Client: The target is a bacterial bifunctional deaminase-reductase C-terminal domain-containing protein from Bacteroidota.

Target sequence: MKKLILQEFISTDGFCADREKTTGFFDGTYNNIGNEITPHQEKLMESIDLILLGKETYKMFTNYWPDAGGEDSKIAEAMNRTPKIVFSGSLQEVQWGNHGNISLVTEDAITYITSLKQKEEKNMIMWGSISLAQSLLKANLIDEIQLVVVPVAIGKGYSLFPEDFKLFHLALSDHKIFSNGVALLTYKPQEVLRPI

Starting nanobody, numbered sequentially along the chain: QVQLQESGGGLVQAGESLRLSCAASGGTDDIVGMGWFRQAPGKEREFVASILIFMGKTYAMDFVKGRFTISRDNSKNTLYLQMNSLKPEDTAVYYCAARTKGGDYSDPSDYAYWGQGTQVTVSS

Modelled complex:
């Protein structure tokens, strides 16, 4: 199976980052959000052959996952062994602790990922950046969107979707509702995202 | 560089509650996790609870589960510990700590930054 999955934590009013460009409303205010979705993440990572990262997500992940040891066992193992590509025009090099299965692509991400999907039978996942995710949506490169809906509304922030676009249809393909109020919703785009 | 400042400690009676706060300032961009440790007189510093910042995961020792809740307000870079149903054996200095790498969330040596501590005293 070959598909590109975009997974994002999102507020009920549609934001993936707050006004200060942080994801803090996901990271502990609602104790156990990460703990509740861990079984899903463990199973998901079993099916992933390639991880795609923007610069900011790479920086966050490379500080944690290479040294995570055994305490986050299955997810850390999967994150460390799975090949990773970082898309950035500004980075000179990338590292992932001592694991060595990471590469940097400085050319256009849309062109590179388009070619990758045409030539490879790999299941791929990305978590951001928001700008990379929006670019891939506009290019019709995202096959599946997994929204981890956190039961908060923040009123202002940075949306997963670009501003000023035409109605964009999604089909629900799966859902999981957790006792803490988190909803994991899996959608497939039905059309190309187009600006107004 | 990173500075951690605890507050909210004090003297309470058994069964009461306290909420500890830890304000983080300085170069906080590399922090991946924060936690609470405590040290009773004559004992070693022991892990209480921690939070992984970017994934919303928390870890807590069994002796505090159901009574203490760790949380964080990212807009203020502030870590909290809500302590309910306090017991005299919870009497200790409580320390806020931050780590910049993965590792063992319960090992003090994996935490790069520490606050000065806040005293919690629970009388019977």
């Amino acid at each position: 199976m070959k598909k590109l999955i975009l997974q994002e934590f999102i507020s009920t009013d549609g934001f993936c980052a707050d006004r200060e460009k942080t994801t803090g409303f996901f990271d502990g205010t609602y104790n156990n959000i990460g703990n509740e979705i861990t079984p899903h993440q463990e199973k998901l990572m079993e099916s992933i052959d390639l991880i795609l990262l923007g610069k900011e997500t790479y920086k966050m992940f490379t500080n944690y996952w290479p040294d995570a040891g055994g305490e986050d066992s299955k997810i850390a193992e999967a994150m460390n062994r799975t090949p990773k590509i970082v898309f950035s025009g500004s980075l000179q090099e990338v590292q992932w602790g001592n694991h060595g299965n990471i590469s940097l692509v400085t050319e256009d991400a849309i062109t590179y990922i388009t070619s990758l999907k045409q030539k490879e039978e790999k299941n791929m996942i990305m978590w951001g950046s928001i700008s990379l995710a929006q670019s891939l949506l506009k290019a019709n490169l995202i096959d599946e969107i997994q929204l981890v809906v956190v039961p908060v509304a923040i009123g202002k922030g940075y949306s997963l979707f670009p501003e000023d676009f035409k109605l964009f249809h999604l089909a629900l393909s799966d859902h999981k509702i957790f006792s803490n109020g988190v909803a994991l919703l899996t959608y497939k785009p039905q059309e190309v995202l187009r600006p107004i | 560089q990173v500075q951690l400042q605890e507050s909210g400690g004090g003297l309470v009676q058994a069964g009461e509650s306290l909420r500890l706060s830890c304000a983080a300032s300085g170069g906080t961009d590399d922090i991946v996790g924060m936690g609470w440790f405590r040290q009773a007189p004559g004992k070693e510093r022991e892990f209480v609870a921690s939070i992984l910042i970017f994934m919303g995961k928390t870890y807590a020792m069994d002796f505090v589960k159901g009574r203490f809740t760790i949380s964080r307000d990212n807009s203020k870079n502030t870590l909290y510990l809500q302590m309910n149903s306090l017991k005299p054996e919870d009497t200790a200095v409580y320390y806020c700590a931050a780590r910049t790498k993965g590792g063992d969330y319960s090992d003090p040596s994996d935490y790069a930054y520490w606050g000065q501590g806040t005293q919690v005293t629970v009388s019977s």

Consultant: Every structure and binding outcome here is computed, and none has been checked by experiment.

Client: What do M55I and G102S do to the nanobody?

Consultant: Computed binding drops sharply. In the starting design, M55 in CDR2 rests against target W65 and makes a backbone hydrogen bond with target G34, while G102 in CDR3 makes one with target N63. The mutant has no reliable docked model, and either mutation could be responsible. The starting design remains the current lead.

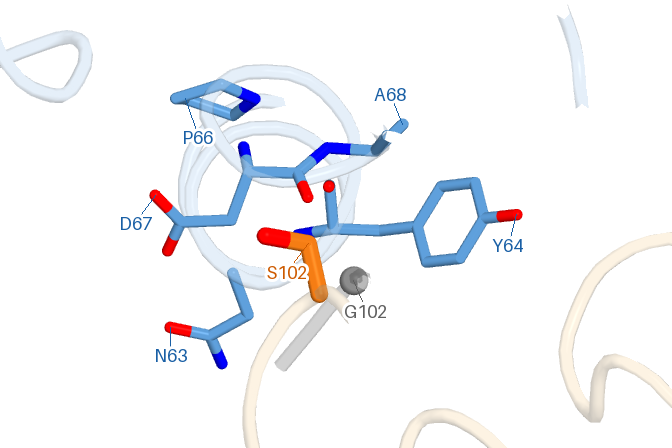
G102S overlaid on the earlier pose near target N63, Y64 and D67, with old side chains gray, new ones orange and target residues blue. Each close-up shows one of several predicted models, with close polar atoms joined by dashes; the discussion ignores those that don't recur across predictions.

Client: What about M55N with D110S?

Consultant: This mutant is a better predicted binder and becomes the current lead. N55 keeps the bond to target G34 but lies against target F9 instead of W65. Binder T58 adds a hydrogen bond to target N35, and framework R72 a backbone bond with target G28. Position 110 in CDR3 has no lasting contact before or after, so N55 is the likelier cause, though the two are not separated.

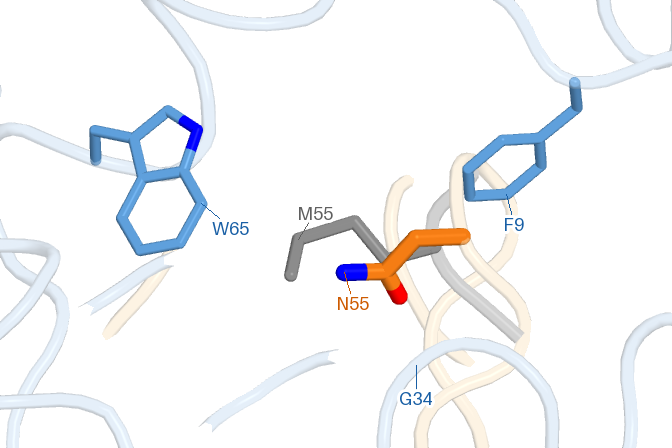
M55N with target F9, G34 and W65.

Client: And D29Y with F54M?

Consultant: The pair underperforms in silico. Position 29 in CDR1 makes no consistent contact either way. In CDR2, M54 touches the same target residues as F54: M60, F61, Y64 and W65. Binder N74 and Y105 even gain contacts, so the contacts don't explain the decline. A flexible methionine may suit this aromatic patch less than a ring does, but D29Y could also contribute.

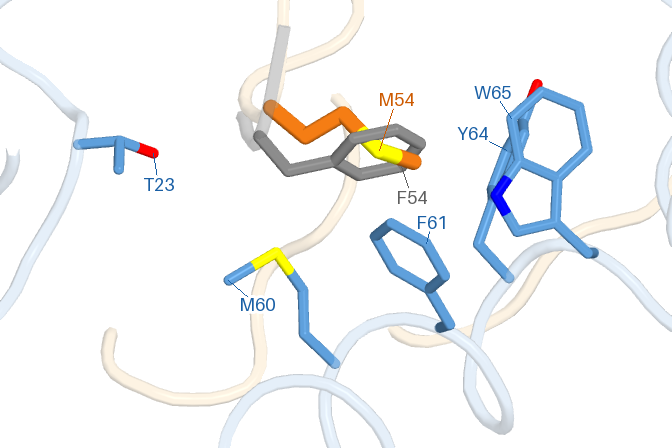
F54M among target M60, F61, Y64 and W65.

Client: How does G56Y fare?

Consultant: Computed binding is essentially unchanged, and the current lead stays. G56 in CDR2 only grazes target residues N31 through N35. Tyrosine reaches target F9, F26 and D27 and hydrogen bonds to target T23. There is evidently room for a ring, but extra contacts need not improve a prediction.

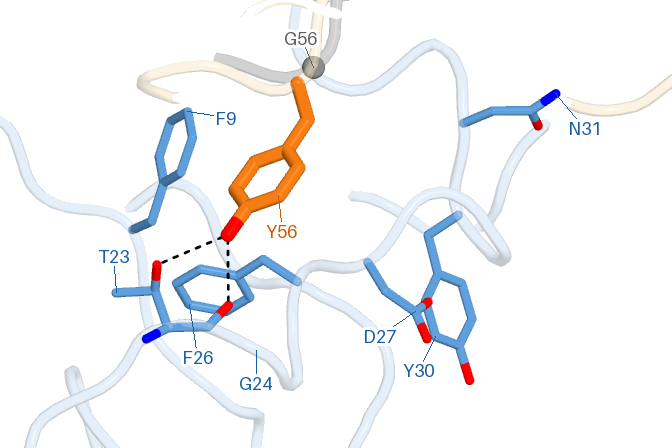
G56Y with target F9, T23, F26 and D27.

Client: What happens with G56I and G102W?

Consultant: The mutant is predicted to bind far more weakly. It replaces the lightly touching G56 and the G102 that bonds to target N63, and no dependable pose emerges. Position 56 tolerates tyrosine and both G102 mutants so far do badly, so I suspect 102, although branched isoleucine may bring its own problems.

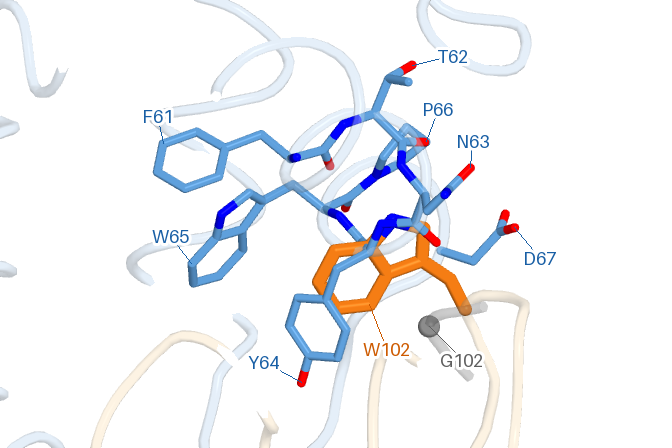
G102W overlaid on the earlier pose near target N63, Y64 and W65.

Client: Suppose we combine L52F and F54M?

Consultant: That gives a much poorer predicted binder. In the current lead, L52 in CDR2 leans on target Y64, which F54 also touches. The mutant cannot be placed with confidence. Since F54M still docks when paired with D29Y, the larger ring at 52 may be crowding this patch.

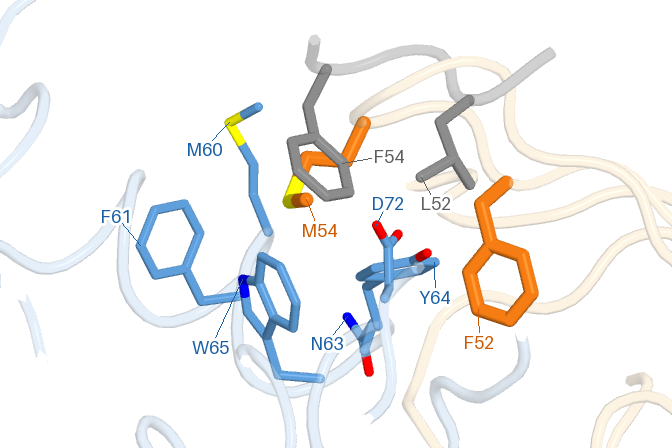
L52F and F54M with target M60, F61, Y64 and W65.

Client: What do V32I and N55P give?

Consultant: Computed binding goes down steeply. V32 in CDR1 normally sits against target N63 and Y64, and N55 bonds through its backbone to target G34. Isoleucine adds bulk, while proline removes a backbone NH and restricts the loop. Either could matter, and there is no trustworthy pose to decide between them.

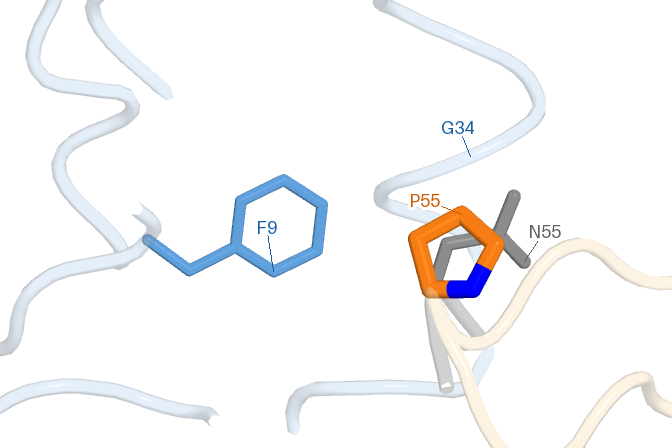
N55P overlaid on the earlier pose beside target F9 and G34.

Client: How about T58H alone?

Consultant: It is predicted to bind more weakly. T58 in CDR2 touches target N31 and makes two hydrogen bonds to target N35. Histidine keeps only the one from its backbone and moves against target N32, and binder R72 loses its bond with target G28. Threonine's small hydroxyl side chain seems to fit this polar stretch better.

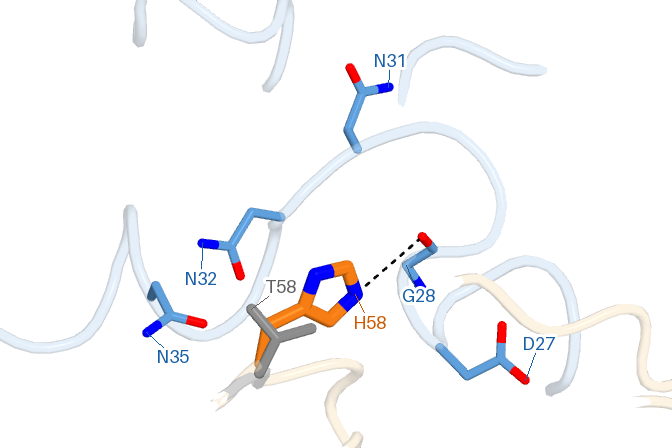
T58H with target G28, N31, N32 and N35.

Client: And F54Y?

Consultant: This mutant underperforms the current lead in silico. Y54 still meets target M60, F61 and W65 but loses target Y64. The added hydroxyl may displace the ring in a largely nonpolar site. Together with the methionine results, this suggests a preference for plain phenylalanine.

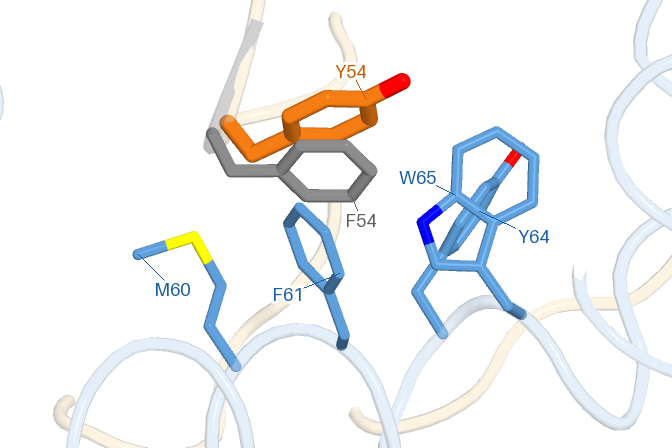
F54Y among target M60, F61, Y64 and W65.

Client: What does G102S do by itself?

Consultant: Computed binding falls a long way. The current lead has the backbone bond from G102 to target N63, whereas the mutant yields no credible complex. Serine alone is thus enough, and changing this glycine could account for both earlier pairs involving it. The loop probably needs glycine's backbone freedom, or has no space for a side chain in this pose.

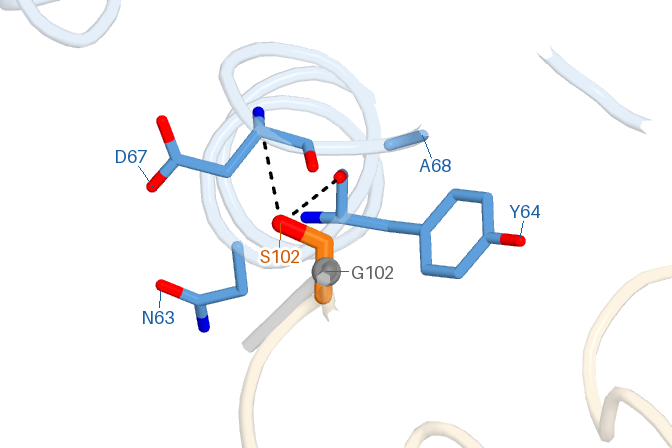
G102S near target N63, Y64, D67 and A68.

Client: What about N55D with R99N?

Consultant: The pair is a far poorer predicted binder. N55 lies against target F9 and bonds to target G34, while R99 in CDR3 just brushes target Y64. The mutant's placement is too uncertain to read. A negative charge beside F9 could be costly, but so could losing the arginine.

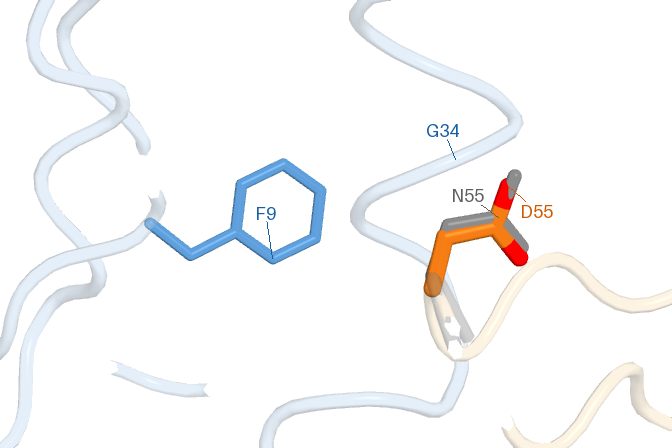
N55D overlaid on the earlier pose beside target F9 and G34.

Client: How does K57L compare?

Consultant: It outperforms in silico and becomes the current lead. K57 in CDR2 touches target G34 and N35, hydrogen bonds to target T38 and forms a salt bridge with target D72. Leucine gives up those polar bonds and nestles against target F9, I33, G34 and I37. The pose shifts: binder T58 trades its bonds to target N35 for a backbone bond with G34, and binder N55 switches from target G34 to N31. Covering hydrophobic surface appears to be worth more here than lysine's charge pairing.

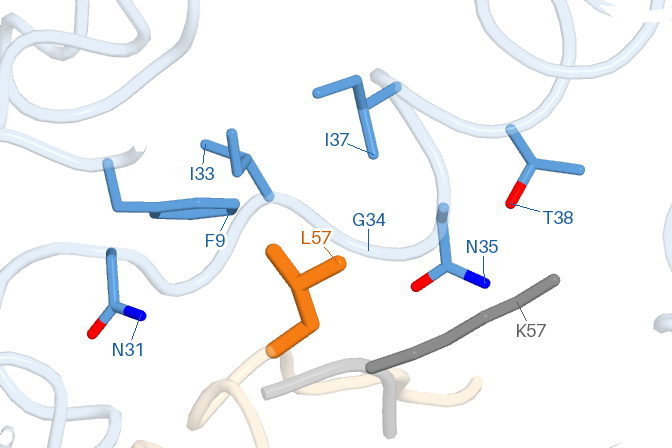
K57L with target F9, I33, G34, I37 and T38.

Client: And N55W with D104L?

Consultant: The prediction is for much weaker binding. W55 exchanges the bond to target N31 for one with G34 and reaches target W65, I75 and W127. In CDR3, L104 keeps aspartate's contact with target G70 and adds E71. However, the pose moves, taking binder L57 off target F9 and I33, and binder V32 off target N63. The bulky tryptophan may disrupt existing packing, though D104L could share the blame.

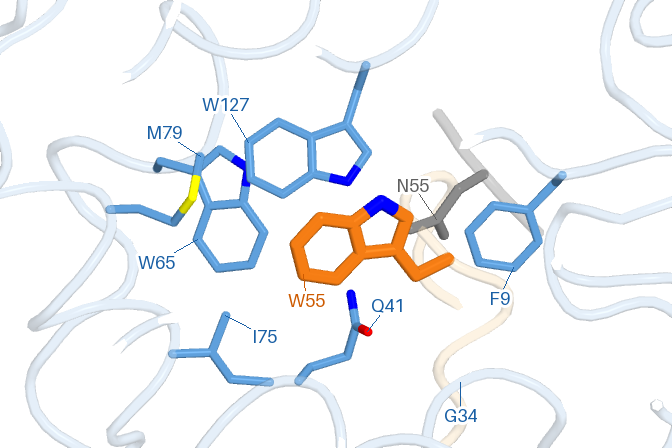
N55W with target G34, W65, I75 and W127.

Client: What comes of R99M with Y105R?

Consultant: Computed binding goes up, and both mutations pass into the current lead. R99, which by now hydrogen bonds to target Y64, becomes a methionine that scarcely reaches it. Y105 in CDR3, which rests on target E71 and D72, becomes an arginine forming a salt bridge with D72. Binder F54 gains a backbone bond to target T23 and binder Y59 meets target E71, while binder positions 55, 57 and 58 each lose a contact. Restoring a positive partner for D72 plausibly helps, but neither mutation is tested alone.

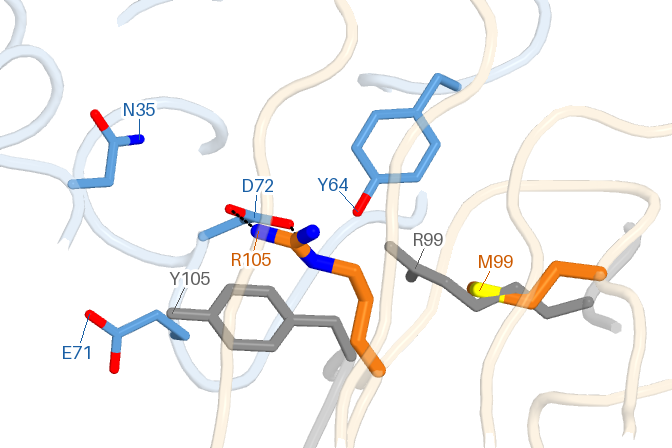
R99M and Y105R with target Y64, E71 and D72.

Client: And G103V?

Consultant: This mutant is a poorer predicted binder, so it is not kept. G103 in CDR3 makes backbone bonds with target D67 and G69. Valine retains only the G69 bond, and binder F54 loses its bond to target T23. A branched side chain probably hinders the close approach of the two backbones.

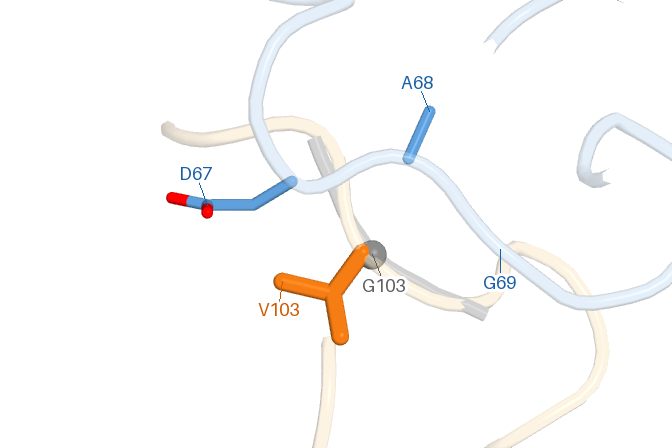
G103V beside target D67, A68 and G69.

Client: Which design is best overall, and what does this target want?

Consultant: The best carries M55N, K57L, R99M, Y105R and D110S. It has a confidently modelled interface and is predicted to bind far more tightly than the starting design.

Its sequence is: QVQLQESGGGLVQAGESLRLSCAASGGTDDIVGMGWFRQAPGKEREFVASILIFNGLTYAMDFVKGRFTISRDNSKNTLYLQMNSLKPEDTAVYYCAAMTKGGDRSDPSSYAYWGQGTQVTVSS

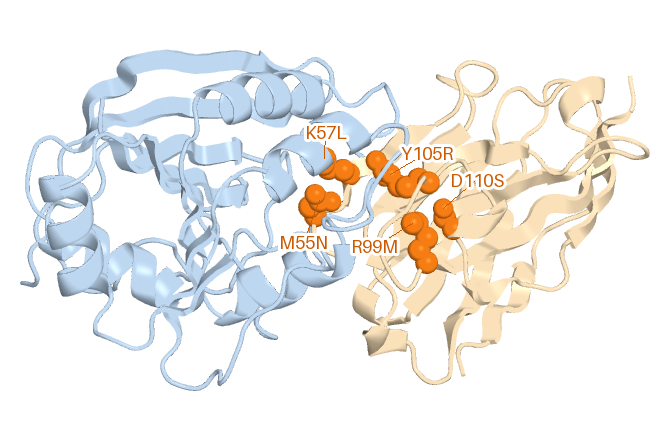
The final complex, with the target pale blue, the binder pale orange and side chains that differ from the start as orange spheres.

Consultant: The predictions favor a hydrophobic core, with binder F54 against target M60, F61, Y64 and W65, and binder V32 and L52 flanking Y64. In CDR3 they favor glycine at 102, glycine at 103 for backbone bonds to target D67 and G69, and probably arginine at 105 for target D72. Binder G56, T58 and framework residues T69, I70, R72 and N74 line the target loop from G24 to N32, with threonine preferred to histidine at 58. Leucine beats lysine at 57, and asparagine appears suitable at 55, although neither is among the final model's main contacts.

The predictions argue against serine at 102, valine at 103 and tyrosine at 54. Methionine at 54, more bulk at 32 or 52, and isoleucine, proline, aspartate or tryptophan at 55 are also suspect, but that evidence comes only from paired mutations.